# Mutational analysis of a minibinder against PagR

The target is the bacterial transcriptional repressor PagR.

Target sequence: MMEDEGSTTRGDDTTRESPLPELDLVPMGTLCRAAECLKVMAHPQRLQIVDILMESQARQTEMTVNQIARLCGLPPHQACEHLRLLKGYNLLDSERRGRTVIYRIVDPRLPGLLTCIRRCCDIRNPQTS

Starting binder sequence: SKIEKLLKILIQIIEKLKIEDEEDILLYAIIFVFLFNEDPEDNEKIAKEIFKKVLEYLRRKRQ

Co-folded model of the target and the binder:
């Protein structure tokens, strides 16, 4: 039915955009990986996990999966899934010590990122200071 | 410019994921710039500038 909607002569004379800049386009595979990493980080529970780890590292304490789960109010298997996903994107690393696993932030960009998120939320939140 | 490159990539992602809420757009801009801008100087400032430009782009697109 809509066979040939094509269209449109687009852009006649007026709203014609300037020529696009000459850019080296990002390969589609890289773009997809970037989009997936953004979705991984833009998740409330995963941001909470990163925030918890940032705070524990500032206090020089180590965090087990069970401790992270309790602080987030999550079942341990859900916290584990989030932690493994974050590790898979090289945002965290882990170290096994006997029956326990300790996670820590290893991407140097995450502390500044989370500090920026807190600052921007505090600016919008009327109860700061 | 670097900001224009970052902006074009982020717009493609925002549109692909259909993100429309301004707070989510700001969050994505912050995360994107901090993770993918190769020169980390002024990342917060760059993220805010990119956020503003994404909102302007979406406003023009929506009639």
């Amino acid at each position: 039915m809509m066979e040939d909607e094509g269209s449109t002569t687009r852009g006649d004379d007026t709203t014609r955009e300037s020529p696009l800049p000459e850019l080296d386009l990002v390969p589609m595979g890289t773009l997809c990986r970037a989009a997936e990493c953004l979705k991984v980080m833009a998740h409330p529970q995963r941001l909470q996990i990163v925030d918890i780890l940032m705070e524990s590292q500032a206090r020089q304490t180590e965090m087990t999966v069970n401790q992270i789960a309790r602080l987030c109010g999550l079942p341990p298997h859900q916290a584990c899934e989030h932690l493994r996903l974050l590790k898979g994107y090289n945002l965290l690393d882990s170290e096994r010590r006997g029956r326990t696993v300790i996670y820590r932030i290893v991407d140097p960009r995450l502390p500044g990122l989370l500090t920026c998120i807190r600052r921007c939320c505090d600016i919008r939140n009327p109860q700061t200071s | 410019s670097k900001i224009e490159k970052l902006l074009k990539i982020l717009i493609q992602i925002i549109e692909k994921l259909k993100i429309e809420d301004e707070e989510d757009i700001l969050l994505y801009a912050i995360i994107f710039v901090f993770l993918f801008n190769e020169d980390p100087e002024d990342n917060e400032k760059i993220a805010k500038e990119i956020f503003k430009k994404v909102l302007e782009y979406l406003r023009r697109k929506r009639q």

All structures and changes in binding described here come from a computational model that evaluates predicted interfaces, and none is measured.

## L27S and I30L

The variant carrying L27S and I30L, both in binder helix 2, ranks far worse than the starting design. Originally, L27 rests against target A42, L47 and I117, and I30 against target C116, I117 and C120. The variant yields no reliable complex. A small, polar serine plausibly leaves this nonpolar patch unfilled, although the two mutations are not separated.

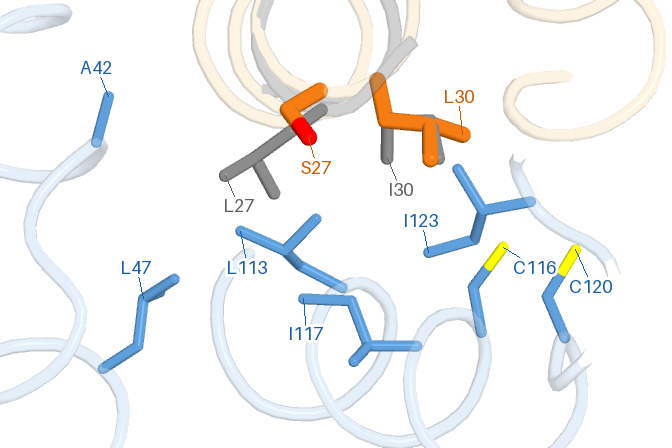
L27S and I30L near target A42, L47, C116, I117 and C120, with old side chains in gray, new ones in orange and target residues in blue. The close-ups each come from a single predicted structure, whose polar contacts are dashed; a bond that most other predictions lack is treated as absent in the text.

## I14L, E23K and F34N

With I14L in helix 1 and E23K and F34N in helix 2, the binder ranks worse. Position 14 stays off the interface. E23K reverses a charge and removes the salt bridge to target R124. Binder F34 covers target G112, L113 and C116, whereas the smaller, polar asparagine no longer reaches G112. Either loss could explain the decline, which new contacts with target C120 and C121 do not offset.

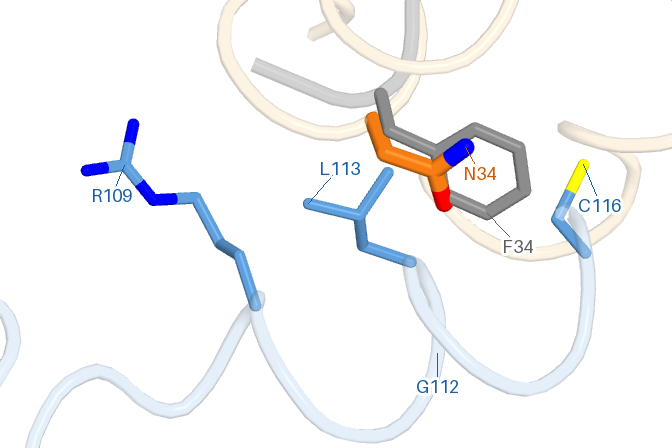
F34N beside target G112, L113 and C116.

## L17V, L35I and F36W

Combining L17V in helix 1 with L35I and F36W in helix 2 ranks far worse. In the starting design, L17 meets target K39, F36 meets target A34, and L35 lies against target R109 and L113, with a backbone hydrogen bond to R109. The variant cannot be placed with confidence. Valine and isoleucine are less favorable in helices than leucine, and tryptophan may be too bulky.

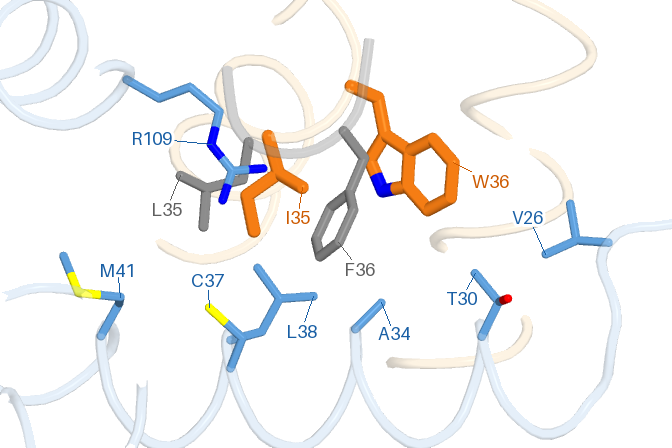
L35I and F36W near target A34, L38 and R109.

## Q12R and K16I

The helix 1 pair Q12R and K16I ranks better and becomes the current lead. Binder Q12 only grazes target L31, and K16 only grazes target C32. After mutation, both R12 and I16 sit against target L31. Arginine's long aliphatic stem and isoleucine's branched side chain both suit a leucine neighbor, so the gain probably reflects better burial of L31.

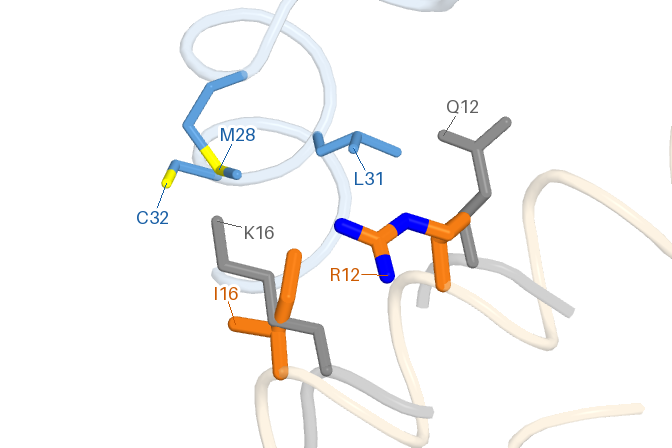
Q12R and K16I around target M28, L31 and C32.

## F32I and F34M

Introducing F32I and F34M into helix 2 gives a variant that ranks far worse than the current lead. Binder F32 normally contacts target L38, while F34 spans target G112, L113 and C116. No dependable binding arrangement emerges. Both replacements remain hydrophobic, which suggests that ring shape or size matters at one or both positions.

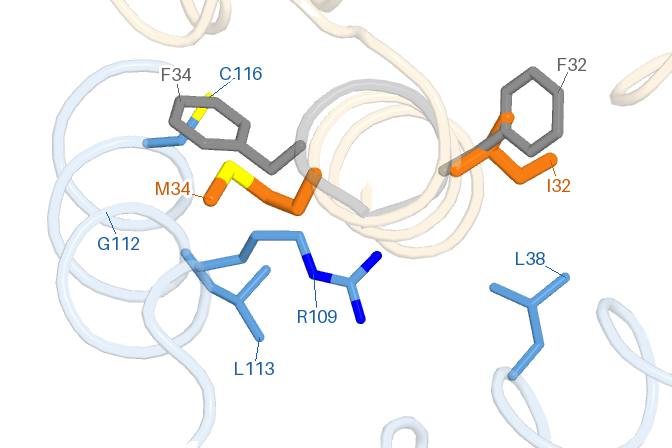
F32I and F34M near target L38, G112, L113 and C116.

## L35Y and E44S

L35Y in helix 2, together with E44S in helix 3, ranks far worse. The tyrosine trades leucine's contact with target L113 for M41, L91, D107 and R109, and hydrogen bonds to D107. Meanwhile, S44 loses the glutamate's salt bridge to target R119 and only skims C116. The added contacts apparently cannot make up for the lost charge pair, the lost L113 packing, or both.

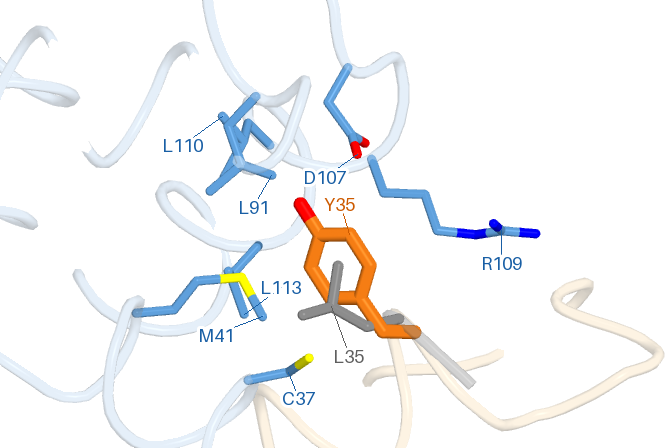
L35Y among target M41, L91, D107, R109 and L113.

## F36Y and D39E

The variant with F36Y in helix 2 and D39E in the following loop ranks better, and both mutations are carried forward. Binder Y36 keeps the phenylalanine's contacts with target A34 and L38 but not C37. Neither acidic residue at position 39 engages the target consistently. Tyrosine preserves the ring while adding a polar tip, but the contacts do not explain the gain.

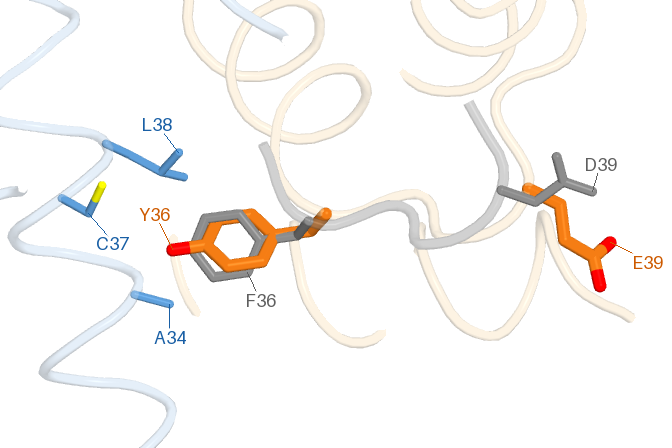
F36Y and D39E, shown with target A34, C37 and L38.

## I9T, L10Q and K48P

I9T and L10Q in helix 1, combined with K48P in helix 3, rank far worse. Threonine weakens binder I9's contact with target V26, and glutamine loses L10's marginal contact with target L38. P48 sits closer against target C116 and C120 than the lysine does, yet binder L35, Y36 and E44 each lose packing. The polar replacements may loosen helix 1, and proline may distort helix 3.

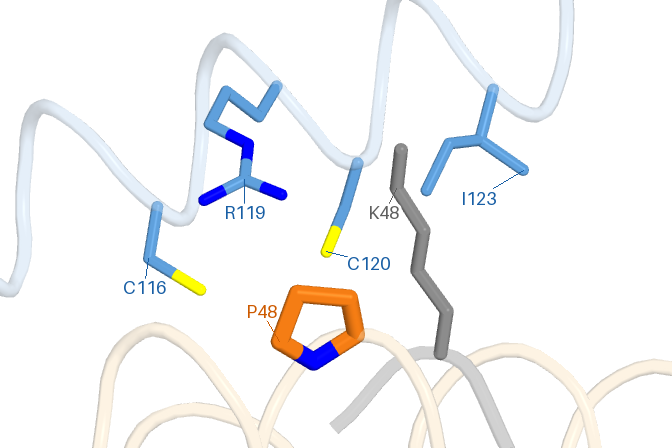
K48P beside target C116, R119 and C120.

## I30L and L35M

The ranking is essentially unchanged with I30L and L35M in helix 2, so the current lead stays. Binder L30 retains target I117 but loses C116 and C120. M35 keeps its packing and backbone hydrogen bond with target R109 but leaves L113. These similarly sized nonpolar residues appear tolerated, which points to L27S as the likelier problem in the earlier L27S and I30L variant.

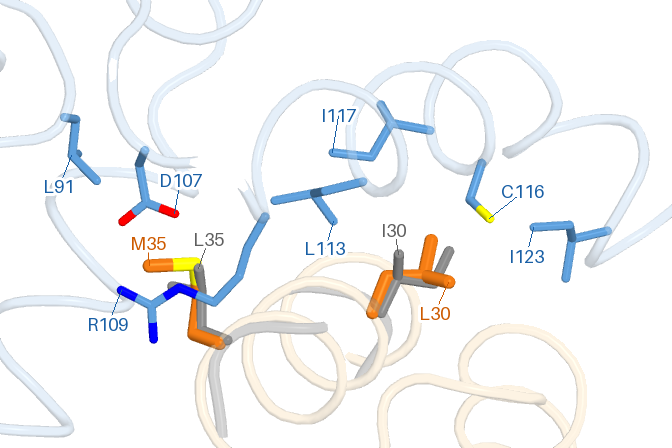
I30L and L35M near target R109, L113, C116 and I117.

## R12W and Y36V

Pairing R12W in helix 1 with Y36V in helix 2 ranks far worse. In the current lead, R12 lies along target L31 and donates a hydrogen bond to the backbone of target V26, while Y36 covers target A34 and L38. The variant's position on PagR is uncertain. Tryptophan may be unable to reproduce that hydrogen bond, and valine offers much less surface than tyrosine.

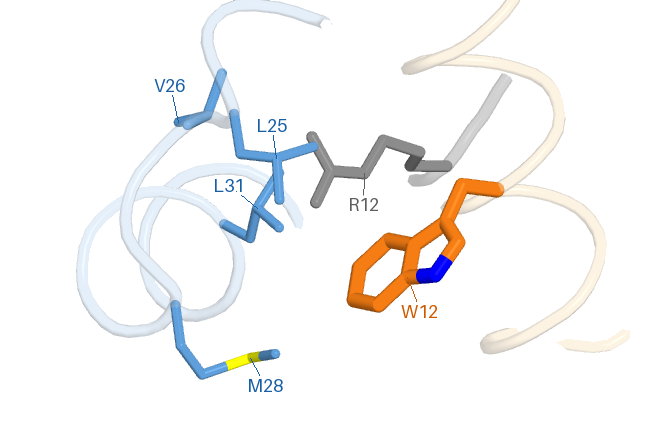
R12W near target V26, M28 and L31.

## L26F and Y28F

The helix 2 mutations L26F and Y28F rank far worse. Binder L26 ordinarily contacts target C121, and Y28 lies across target L38, K39 and A42. No trustworthy complex is predicted for the variant. The added ring at position 26 could crowd the target, or the hydroxyl at position 28 could matter, and this pair does not distinguish the two.

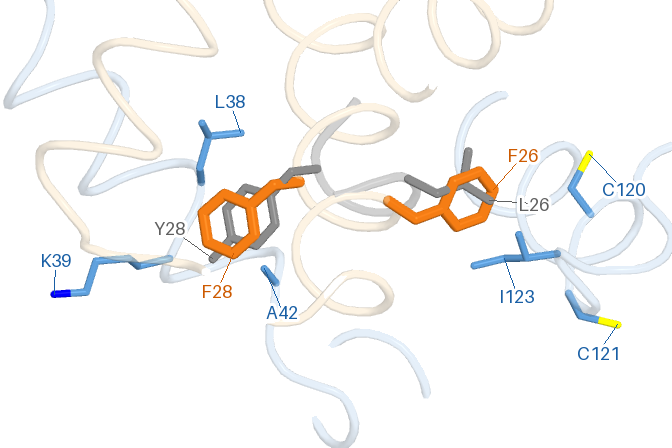
L26F and Y28F near target L38, K39, A42, C120 and C121.

## L10M, I13M and L27V

A variant with L10M and I13M in helix 1 and L27V in helix 2 ranks far worse. L10 is peripheral, but I13 engages target A34, A35 and L38, and L27 engages target A42, L47 and I117. The model finds no convincing placement. All replacements are nonpolar, so the likely issue is fit, with methionine more flexible than isoleucine and valine shorter than leucine.

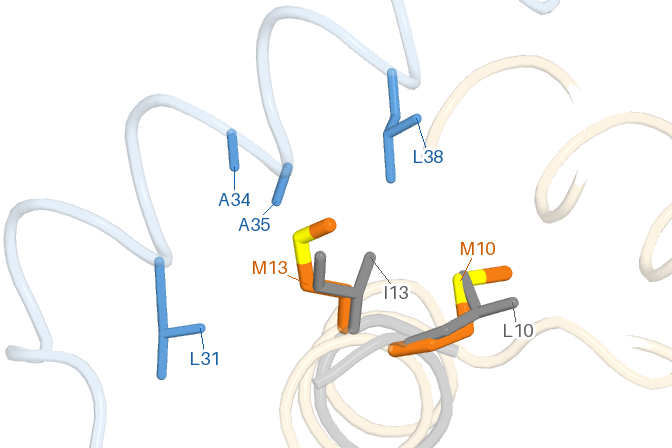
L10M and I13M near target L31, A34, A35 and L38.

## R12Y and I31L

With R12Y in helix 1 and I31L in helix 2, the design ranks far worse. Binder Y12 contacts target M28 and L31 but lacks the hydrogen bond to target V26, and binder I16 comes away from target L31. The new leucine at binder position 31 keeps target M41, A42 and L113 but loses L38. Both helices give up interactions, so either mutation could be responsible.

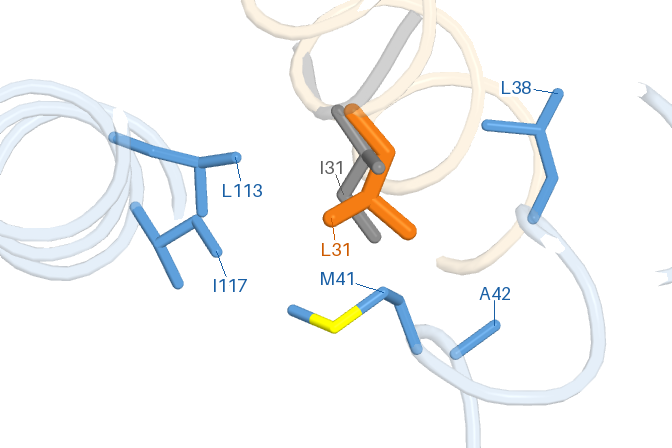
I31L among target L38, M41, A42 and L113.

## L10F, E22P and I25V

L10F in helix 1, with E22P and I25V in helix 2, ranks better and gives the new lead. None of the new side chains holds a persistent target contact, and L10's slight contact with target L38 disappears. Elsewhere, binder I13 gains target L31 and binder L27 gains target C121. The benefit may be indirect, through adjusted helix packing or a proline that suits the start of helix 2.

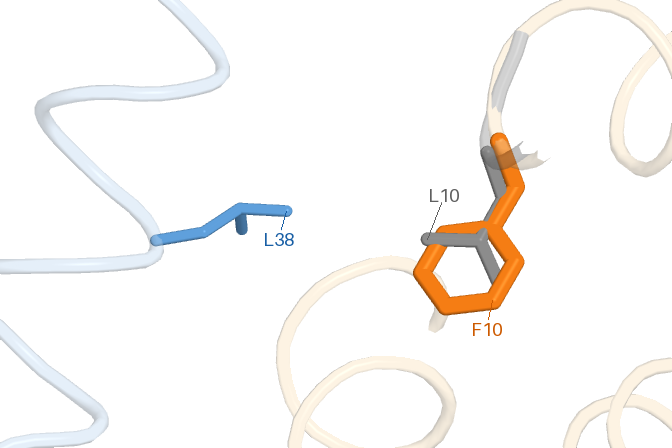
L10F, shown with target L38.

## K8S and Y28R

K8S in helix 1 plus Y28R in helix 2 ranks far worse. Serine removes the lysine's glancing contacts with target E22 and D24. Binder R28 keeps only target A42, losing the tyrosine's contacts with L38 and K39, and binder L27 and E44 lose target C121 and C120, respectively. Replacing a ring with a positive charge near target K39 is a plausible cause.

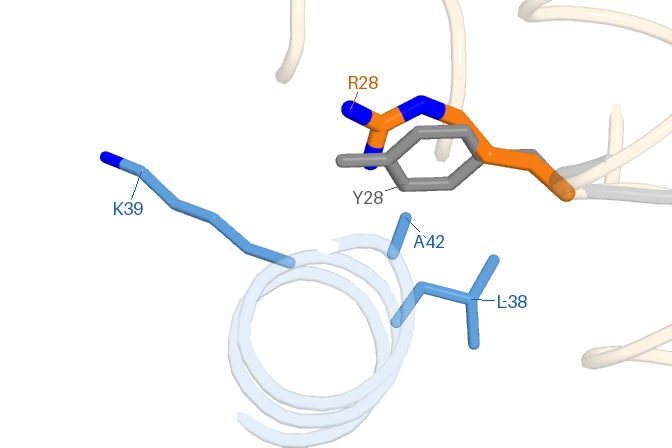
Y28R beside target L38, K39 and A42.

## K5Q, L17I and F34Y

The combination of K5Q and L17I in helix 1 and F34Y in helix 2 ranks about the same as the current lead and is not kept. Position 5 remains away from the target. Binder I17 adds target K39 to the existing A35 contact, although I13 loses target L38 and L27 loses target C121. Y34 covers target G112, L113 and C116 as phenylalanine does, suggesting that either ring serves.

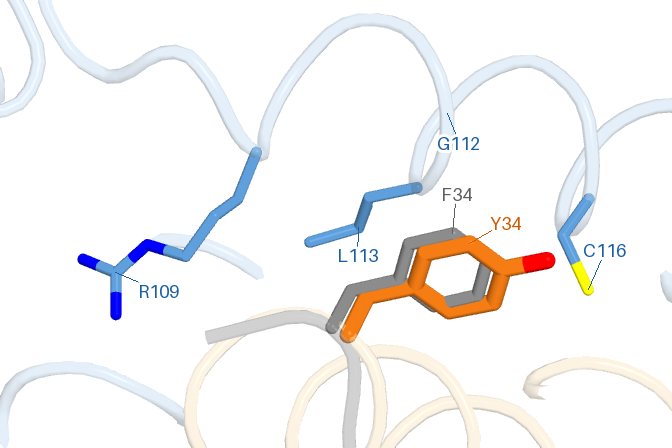
F34Y against target G112, L113 and C116.

## L27H and I30E

Placing L27H and I30E in helix 2 ranks far worse. The original side chains together cover target A42, L47, C116, I117, C120 and C121, and the variant has no well-defined binding mode. This largely nonpolar surface probably offers little to compensate for burying a polar histidine and a charged glutamate.

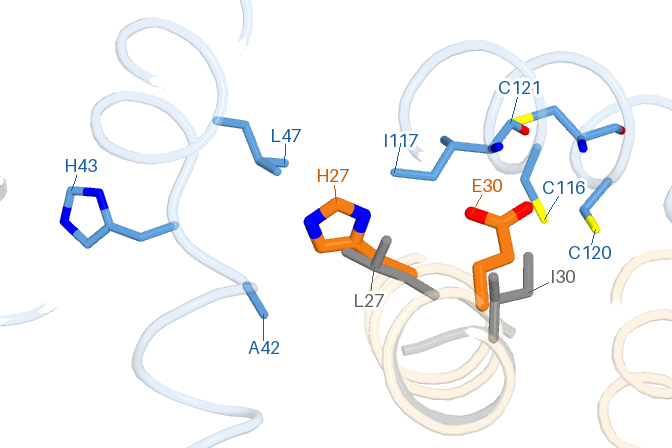
L27H and I30E near target A42, L47, C116, I117, C120 and C121.

## R12G and I13F

The adjacent helix 1 mutations R12G and I13F rank far worse. Glycine gives up both of arginine's interactions, with target V26 and L31, and binder I9 also loses V26. F13 adds target A34 to the existing L31, A35 and L38 contacts, and binder Y36 gains a hydrogen bond to the A34 backbone. These gains seem outweighed by the lost contacts or by glycine's tendency to destabilize helices.

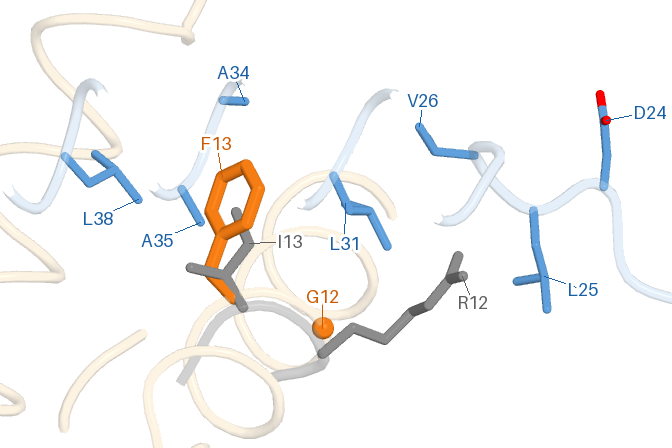
R12G and I13F near target V26, L31, A34, A35 and L38.

## R12F and L17I

R12F with L17I, both in helix 1, ranks worse. Binder F12 contacts target M28 and L31 but cannot donate the hydrogen bond to target V26. I17 again meets target A35 and K39. Because L17I also appears in a variant with unchanged ranking, loss of the arginine is the likelier cause, though it is not tested alone.

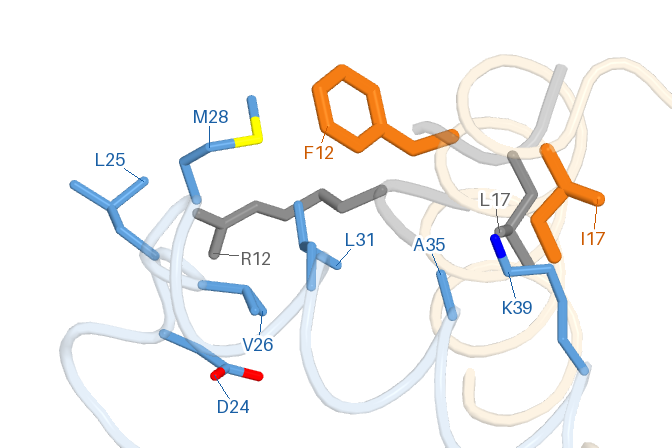
R12F and L17I near target V26, M28, L31, A35 and K39.

## Final design and what PagR requires

The best design carries L10F, Q12R, K16I, E22P, I25V, F36Y and D39E. It ranks far better than the starting design, and its interface is predicted with confidence.

Final binder sequence: SKIEKLLKIFIRIIEILKIEDPEDVLLYAIIFVFLYNEEPEDNEKIAKEIFKKVLEYLRRKRQ

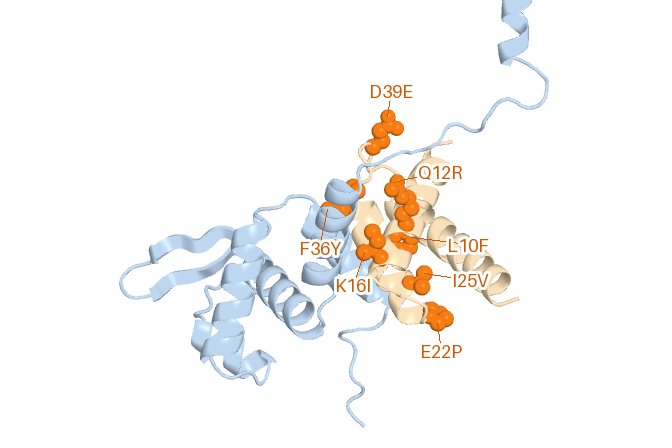
The final complex, with the target in pale blue, the binder in pale orange and side chains that differ from the start as orange spheres.

The predictions favor a mostly hydrophobic interface centered on binder helix 2. Aliphatic residues at positions 26, 27, 30, 31 and 35 cover a surface that includes target L38, M41, A42, L47, L113, I117 and the cysteines C116, C120 and C121. Leucine at 27 and isoleucine at 31 look worth preserving, while leucine at 30 and methionine at 35 are tolerated together. Aromatic rings are favored at 28, 32 and 36, around target L38, and at 34, over target G112, L113 and C116.

On helix 1, the predictions favor aliphatic side chains at 9, 13, 16 and 17, against target V26, L31, A35 and L38. Arginine is preferred at 12, where it both covers target L31 and hydrogen bonds to the V26 backbone. Glutamates at binder positions 23 and 44 can pair with target R124 and R119, although only the E44 salt bridge appears in the final model.

The predictions disfavor variants that put polar or charged residues at 27 or 30, remove the aromatic rings, replace R12 or place proline at 48. Because every variant combines mutations, these position-level preferences remain inferences.